Side chains at the interface between a minibinder and a zinc ribbon domain-containing protein

The target is a zinc ribbon domain-containing protein from Pseudomonadota, or possibly one domain of it: MDIFEPIIRSQALLKQISSKRNTTNEDKLTPLLTSLAEELDDIKLIAHQLSEEIHQLQNKQQNTSTDQVSTKPEIKSGCYIFTNEKGFFCPNCYDQAGNKVATTRINSKLRVCPACRTTIK

The starting design is a minibinder of 88 residues: SNMRRRIARIINMIIQLIEEAIKIIKEEMEGKEDEETDRLIESVRKGIEYGRSVAKNSNDLTILQKVLIGLITALQALNRALTRLVHN

Here is the predicted structure of the unmutated complex.
């Protein structure tokens, strides 16, 4: 969720590992290396989320000229909106099955679909 | 353009972190021979190669996407290399 926390923690781990390499050899590097591997998994998730964000931005740039298609819902913030309904709806559920599923806000920047678990920015 | 700047900054931080991790793994491997770890490190380097060459100058979302895909691959290989180092 906080995109910088795993990166900051990993930077701190790398400093600790480098510091211990400069002292007498100790087996205490193993827990630090293990923690770094776990943080890298979180950073991989962050990179994947950024890749999804770019994909949605690219679709938004292409779709700004197609808002006159009468059968397509309007897209806002990566979600479908419908003229007479309130809420931001999951495009994955709508596109795959025609289901109108309202997204749930995770934080000030992110939504998730409660049905398909897709994270939407 | 603020979104692109934010993404590029995060990419750069991840690349720098990966480069530091490579140094640590190579130092821990000093005097040891492990072809799989060497192969994993080469995969990490290959994964960040494009991002290192273009990261600060990109205004194109397609380029940033390609960089991020390479970083995901690099992070996966780096995780595997660290796991081998810890268990060996």
């Amino acid at each position: 969720m906080d995109i910088f926390e795993p990166i900051i923690r990993s930077q701190a781990l790398l400093k600790q590992i480098s510091s211990k390499r400069n002292t007498t050899n100790e087996d205490k590097l193993t827990p630090l290396l293990t923690s770094l591997a776990e943080e890298l998994d979180d950073i991989k998730l962050i990179a994947h989320q950024l890749s999804e964000e770019i994909h949605q931005l690219q679709n938004k740039q292409q779709n700004t000229s197609t808002d006159q298609v009468s059968t397509k819902p309007e897209i806002k913030s990566g979600c479908y909106i419908f003229t007479n309904e309130k809420g931001f709806f999951c495009p994955n559920c709508y596109d795959q099955a025609g289901n109108k599923v309202a997204t749930t806000r995770i934080n000030s920047k992110l939504r998730v679909c409660p049905a398909c678990r897709t994270t939407i920015k | 353009s603020n979104m692109r700047r934010r993404i590029a900054r995060i990419i750069n931080m991840i690349i720098q972190l990966i480069e530091e991790a490579i140094k640590i793994i190579k130092e821990e491997m000093e005097g040891k021979e492990d072809e799989e770890t060497d192969r994993l490190i080469e995969s990490v380097r290959k994964g960040i190669e494009y991002g290192r060459s273009v990261a600060k100058n990109s205004n194109d979302l397609t380029i940033l996407q390609k960089v991020l895909i390479g970083l995901i691959t690099a992070l996966q290989a780096l995780n595997r290399a660290l796991t081998r180092l810890v268990h060996n």

The site is mostly helical. Helix 1 of the binder lies along target residues I3, F4, I7, L14 and I17 and reaches R21. Helix 3 follows the target from L33 to Q58, where nonpolar residues such as L40, A47, L50 and I54 sit among the polar D41, K44, H48 and S51. All structures and effects on binding described here are computed, not measured. Each candidate is made by mutating the best design so far and is compared with it, and numbered positions always belong to the binder.

With I changed to N at position 72, the binder is predicted to grip the target about as tightly as the starting design does. The isoleucine, on helix 3, rests against target K44, A47 and H48, whereas the polar asparagine only grazes K44. That packing appears dispensable here, perhaps because binder L82 gains a contact with target L40. The mutation is not kept.

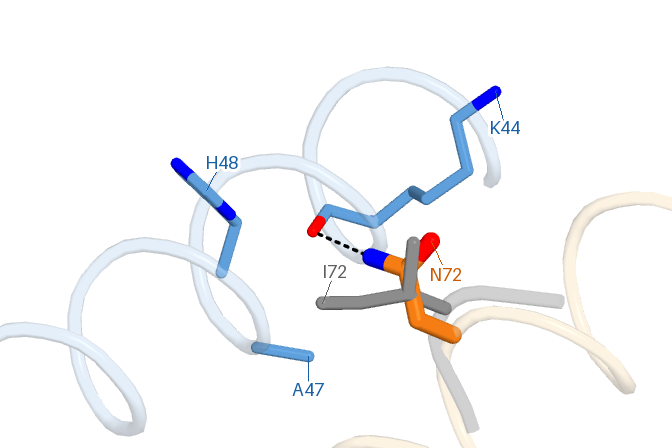
I to N at position 72 beside target K44, A47 and H48, with the old side chain in gray, the new one in orange and target residues in blue. Each close-up shows one of several predicted models, with close polar atoms joined by dashes; the discussion ignores those that don't recur across predictions.

The candidate containing V to I at position 86 binds with essentially unchanged tightness in the model. The valine, near the end of helix 3, meets target L33, and the longer isoleucine reaches T34 as well. The added contact brings no evident benefit, so valine stays.

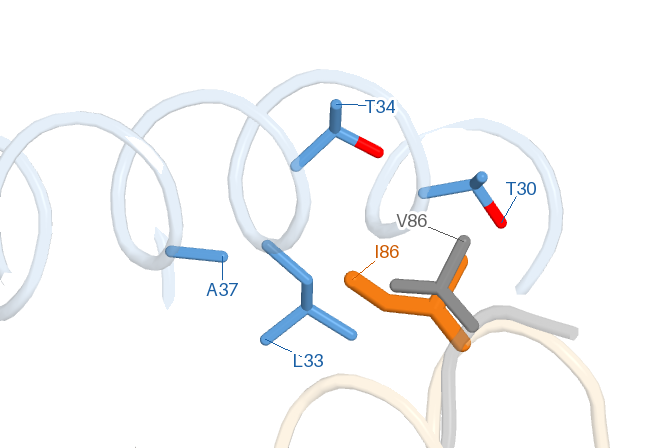
V to I at position 86, with target T30, L33, T34 and A37.

For L to K at position 68, binding is expected to fall sharply. The leucine, on helix 3, sits against target A47, L50 and S51. Lysine still meets A47 and S51, and even forms a hydrogen bond to the serine, but loses L50. A likely explanation is that its charged group must shed water in a largely nonpolar patch, a cost the hydrogen bond does not repay. Leucine is retained.

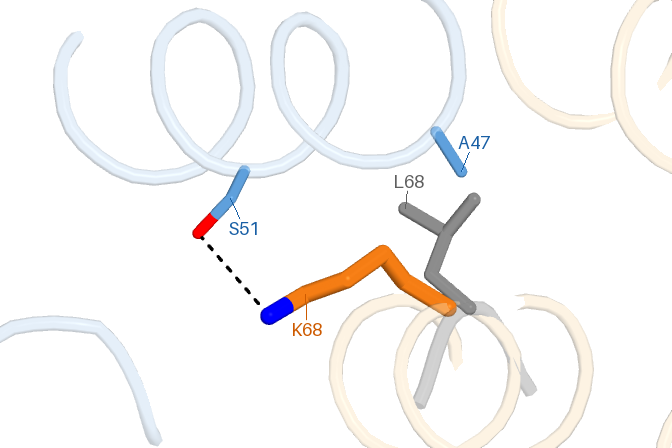
L to K at position 68, with target A47 and S51 and the old binder laid onto the new pose.

Once I is changed to V at position 10, the predicted grip is about as tight as before. On helix 1, the isoleucine touches target I3, F4 and L50. Valine, one carbon smaller, keeps F4 and L50 but gives up I3, and binder L17 loses target I7. The remaining nonpolar contact seems sufficient, but the starting design is still the best design so far.

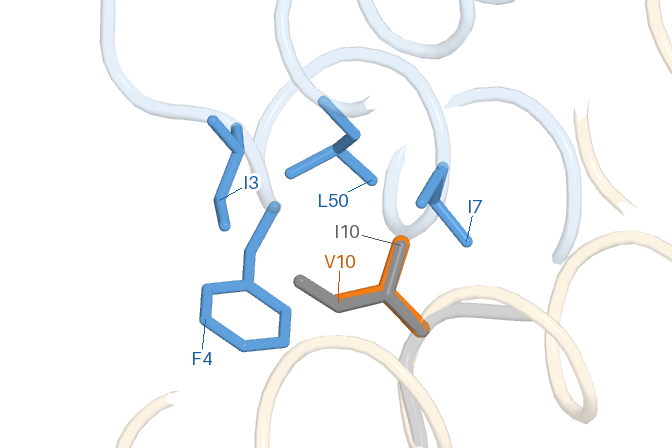
I to V at position 10, with target I3, F4, I7 and L50 and the old binder laid onto the new pose.

The candidate containing I to F at position 24 is predicted to bind more tightly. The isoleucine, on helix 1, lies against target L14 and I17, while the larger phenylalanine meets S18, and the binder shifts on the target. On helix 3, binder I69 now contacts target A47 and H48, and binder Q65 forms a hydrogen bond to the backbone of A47. Meanwhile binder I7, I10 and I14 lose target I54, L50 and I43, respectively. The gain may therefore owe as much to the new seating as to the ring itself. This candidate becomes the best design so far.

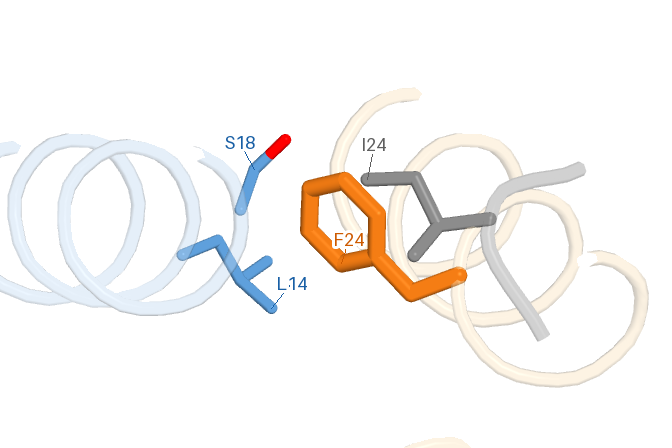
I to F at position 24, with target L14 and S18 and the old binder laid onto the new pose.

For L to R at position 61, the model expects binding to fall. The leucine, early in helix 3, leans on target I54, but arginine leaves I54 and only brushes S51. Trading a match between two aliphatic side chains for a charge with no evident partner probably explains the loss. The mutation is dropped.

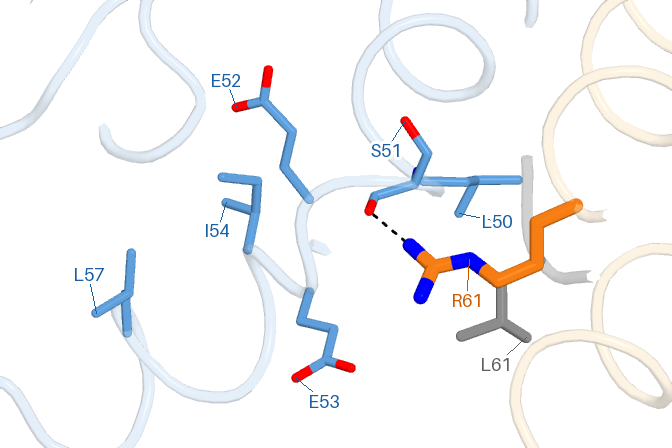
L to R at position 61, with target L50, S51, E52, E53, I54 and L57.

With E changed to G at position 20, the binder is expected to hold the target about as firmly as the best design so far does. Both residues make only glancing contact from helix 1 to target L14, although binder L17 loses its packing against L14 after the change. Glycine generally destabilizes helices, but no clear penalty appears here. Glutamate stays.

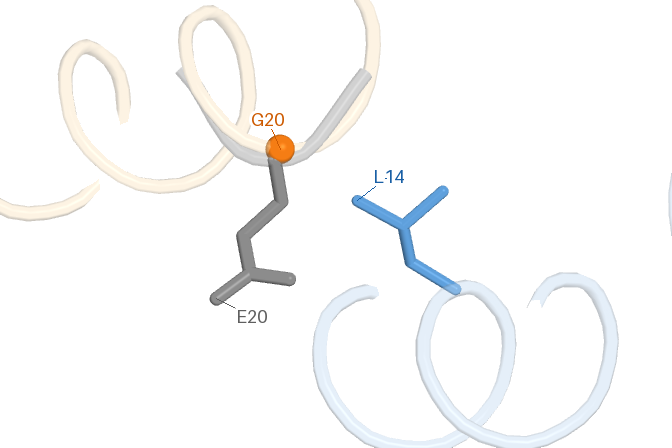
E to G at position 20, with target L14.

The candidate containing I to T at position 69 binds more loosely in the model. The isoleucine, on helix 3, covers target A47 and H48, whereas the smaller, more polar threonine makes no lasting contact. The binder shifts again: its I7, I10 and I14 regain their earlier partners, while its M3 loses target E53, its R9 loses target F4, and its Q65 loses the hydrogen bond to target A47. This partial reversal suggests that I69 helps support the seating that came with binder F24. Isoleucine is retained.

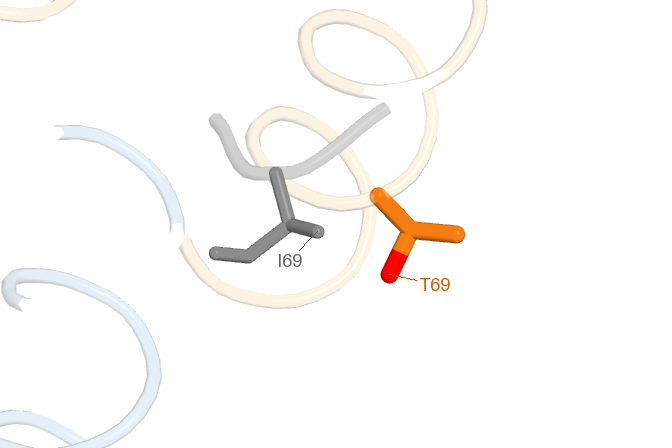
I to T at position 69, with the old binder laid onto the new pose and no target residue near enough to be drawn.

For L to V at position 68, binding is expected to hold. In the current pose the leucine contacts only target A47, which valine scarcely reaches. Elsewhere, binder M3 and Q65 pick up target L50, and binder I7 picks up target I54. Set beside the lysine result, this suggests that the position tolerates a loss of size better than a gain of charge, though the two mutations are made in different designs. Valine is not carried forward.

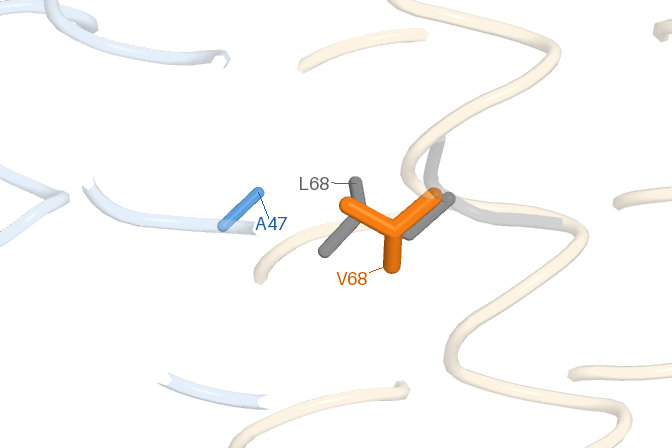
L to V at position 68, with target A47 and the old binder laid onto the new pose.

Once L is changed to G at position 82, the modelled grip stays about the same. Removing this helix 3 side chain reduces its packing against target L33 to a faint touch, while binder I7 gains target I54. Either the leucine contributes little or the distant contact makes up for it. The best design so far is unchanged.

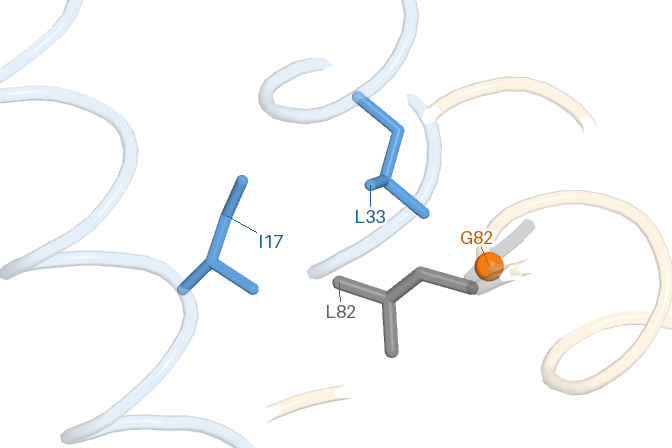
L to G at position 82, with target I17 and L33.

The candidate containing Q to M at position 65 is predicted to bind more tightly. The glutamine, on helix 3, lies against target S51 and I54 and forms a hydrogen bond to the backbone of A47. Methionine gives up that bond and fits against A47, L50, S51 and I54 together. Its flexible, nonpolar chain plausibly suits this mostly hydrophobic patch better than an amide does. The gain comes even though binder M3 loses target E53 and L57, and binder L68 loses target A47. M65 joins F24 in the best design so far.

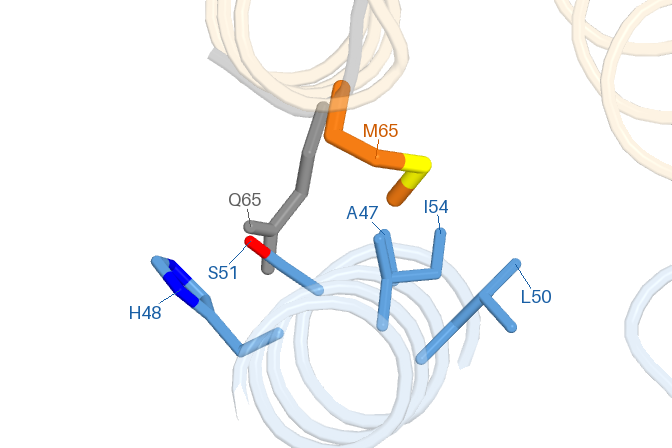
Q to M at position 65, with target A47, H48, L50, S51 and I54.

For Q to D at position 16, the model expects little change in binding. The glutamine, on helix 1, only skims target Q11, and the shorter aspartate has no consistent partner. A side chain at the margin can presumably keep its charge in water. The mutation is not kept.

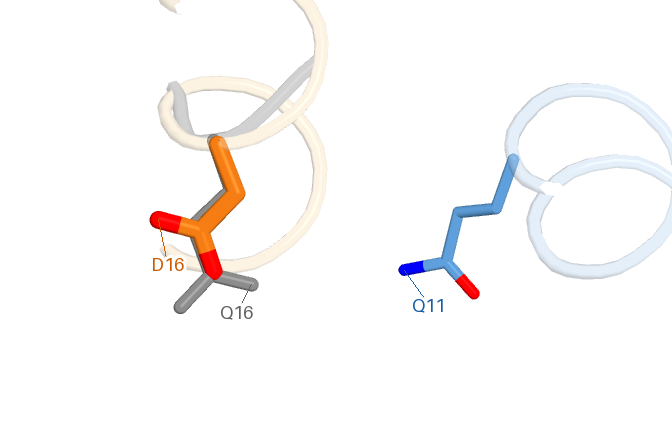
Q to D at position 16, with target Q11.

With T changed to I at position 73, the binder is predicted to grip about as tightly as the best design so far. The threonine, on helix 3, forms a hydrogen bond to target K44. Isoleucine has no hydroxyl and hardly meets the lysine, though binder Q76 now packs against it. The hydrogen bond does not appear essential, but with nothing gained, threonine stays.

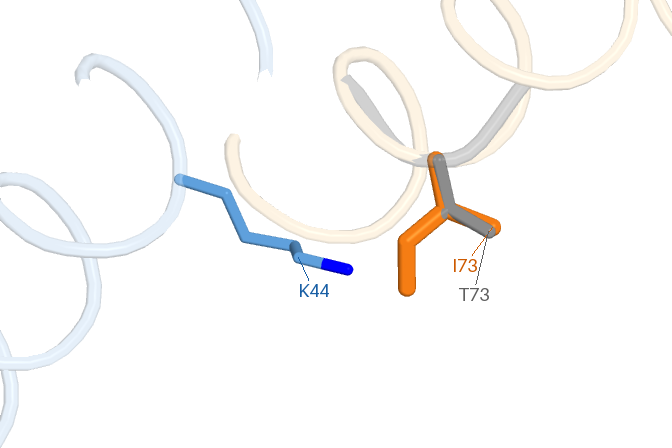
T to I at position 73, with target K44.

The candidate containing M to I at position 3 has much the same computed binding strength. At the start of helix 1, methionine contacts target L50, and isoleucine contacts I54 instead. One hydrophobic contact seems to stand in for the other, and methionine is retained.

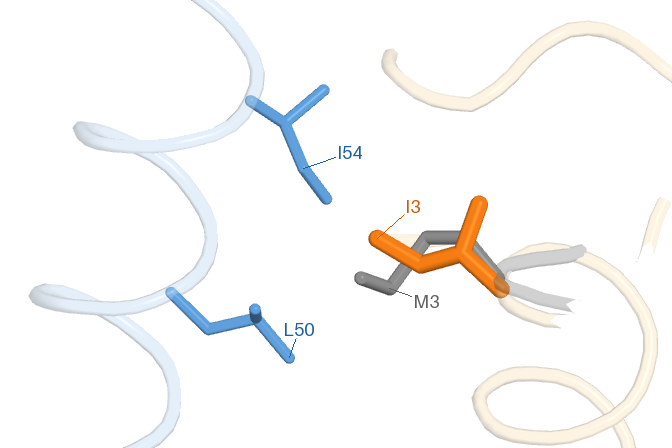
M to I at position 3, with target L50 and I54.

For L to S at position 17, predicted binding holds steady. The leucine, midway along helix 1, nestles against target S10, Q11 and L14, all of which the small serine touches only lightly. A new backbone hydrogen bond links binder M13 with target Q11 and may offset the lost packing, though the contacts alone do not settle this. Leucine stays.

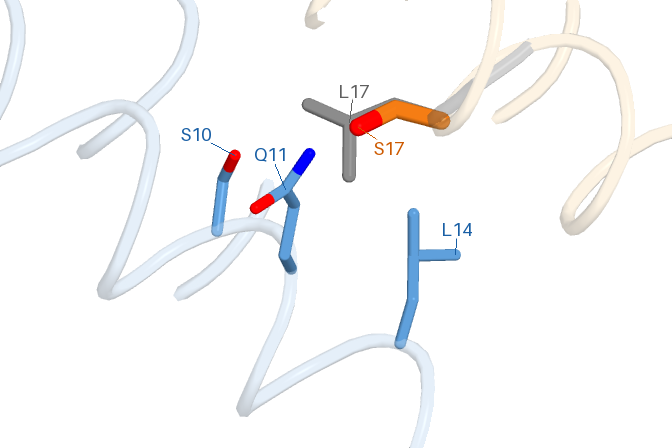
L to S at position 17, with target S10, Q11 and L14 and the old binder laid onto the new pose.

Once M is changed to E at position 13, the binder is expected to hold on about as tightly as before. The methionine, on helix 1, lies across target F4 and I7. Glutamate loses F4, keeps I7 and adds a hydrogen bond to Q11. The charge is probably tolerated because this spot borders polar surface. The mutation is not carried forward.

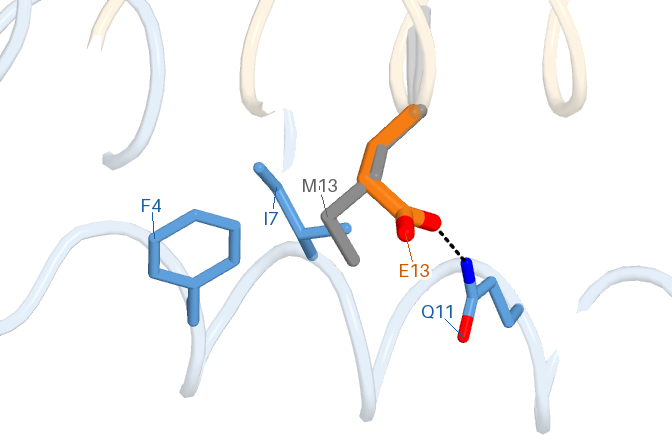
M to E at position 13, with target F4, I7 and Q11.

The candidate containing F to H at position 24 is predicted to bind with about the same tightness. In the best design so far, the phenylalanine rests on target I17 and R21. Histidine meets I17 and S18 and forms hydrogen bonds to S18 and the backbone of L14, while binder E20 and E28 gain contacts with target L14 and R21, respectively. Since both rings serve, a flat aromatic shape may matter more here than hydrophobicity. Phenylalanine is retained.

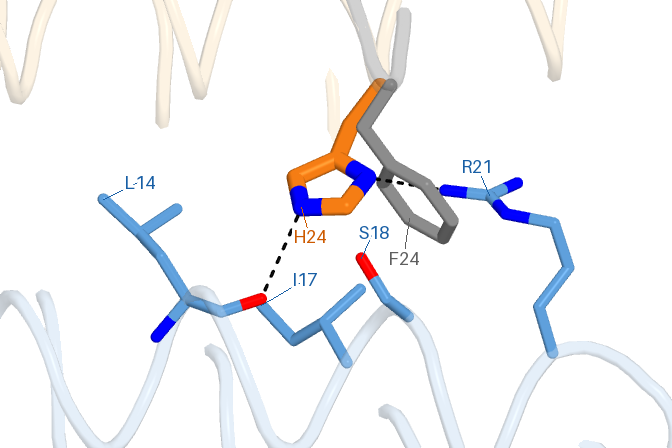
F to H at position 24, with target L14, I17, S18 and R21.

The best design overall carries I to F at position 24 and Q to M at position 65: SNMRRRIARIINMIIQLIEEAIKFIKEEMEGKEDEETDRLIESVRKGIEYGRSVAKNSNDLTILMKVLIGLITALQALNRALTRLVHN

It is predicted to bind far better than the starting design, and its interface is modelled with confidence.

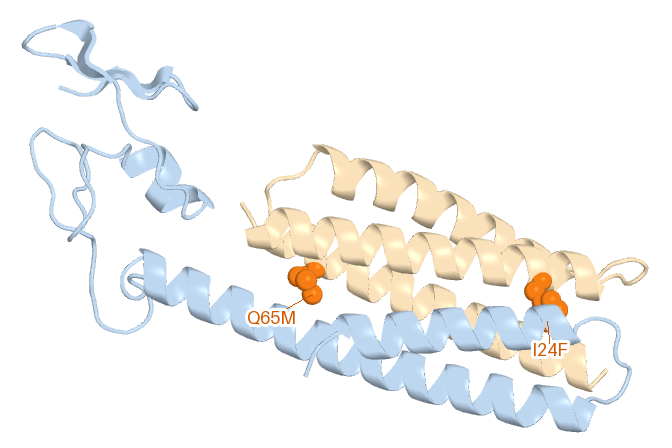
The whole final complex, with the target in pale blue, the binder in pale orange and the side chains that differ from the start as orange spheres.

Against this target, the predictions favor a nonpolar face on helix 3 covering target A47, H48, L50, S51 and I54. That face is served by leucine at position 61, methionine at 65 and isoleucine at 69, with either leucine or valine at 68. On helix 1 they favor a ring at position 24, phenylalanine or histidine, near target I17. Positions 3, 10, 13, 16, 17, 20, 72, 73, 82 and 86 each tolerate the one mutation tried, which does not show that all could change together. The choices to avoid are a positive charge at 61 or 68 and a small polar residue at 69. On that stretch of the target, the predictions reward close hydrophobic packing more than a hydrogen bond.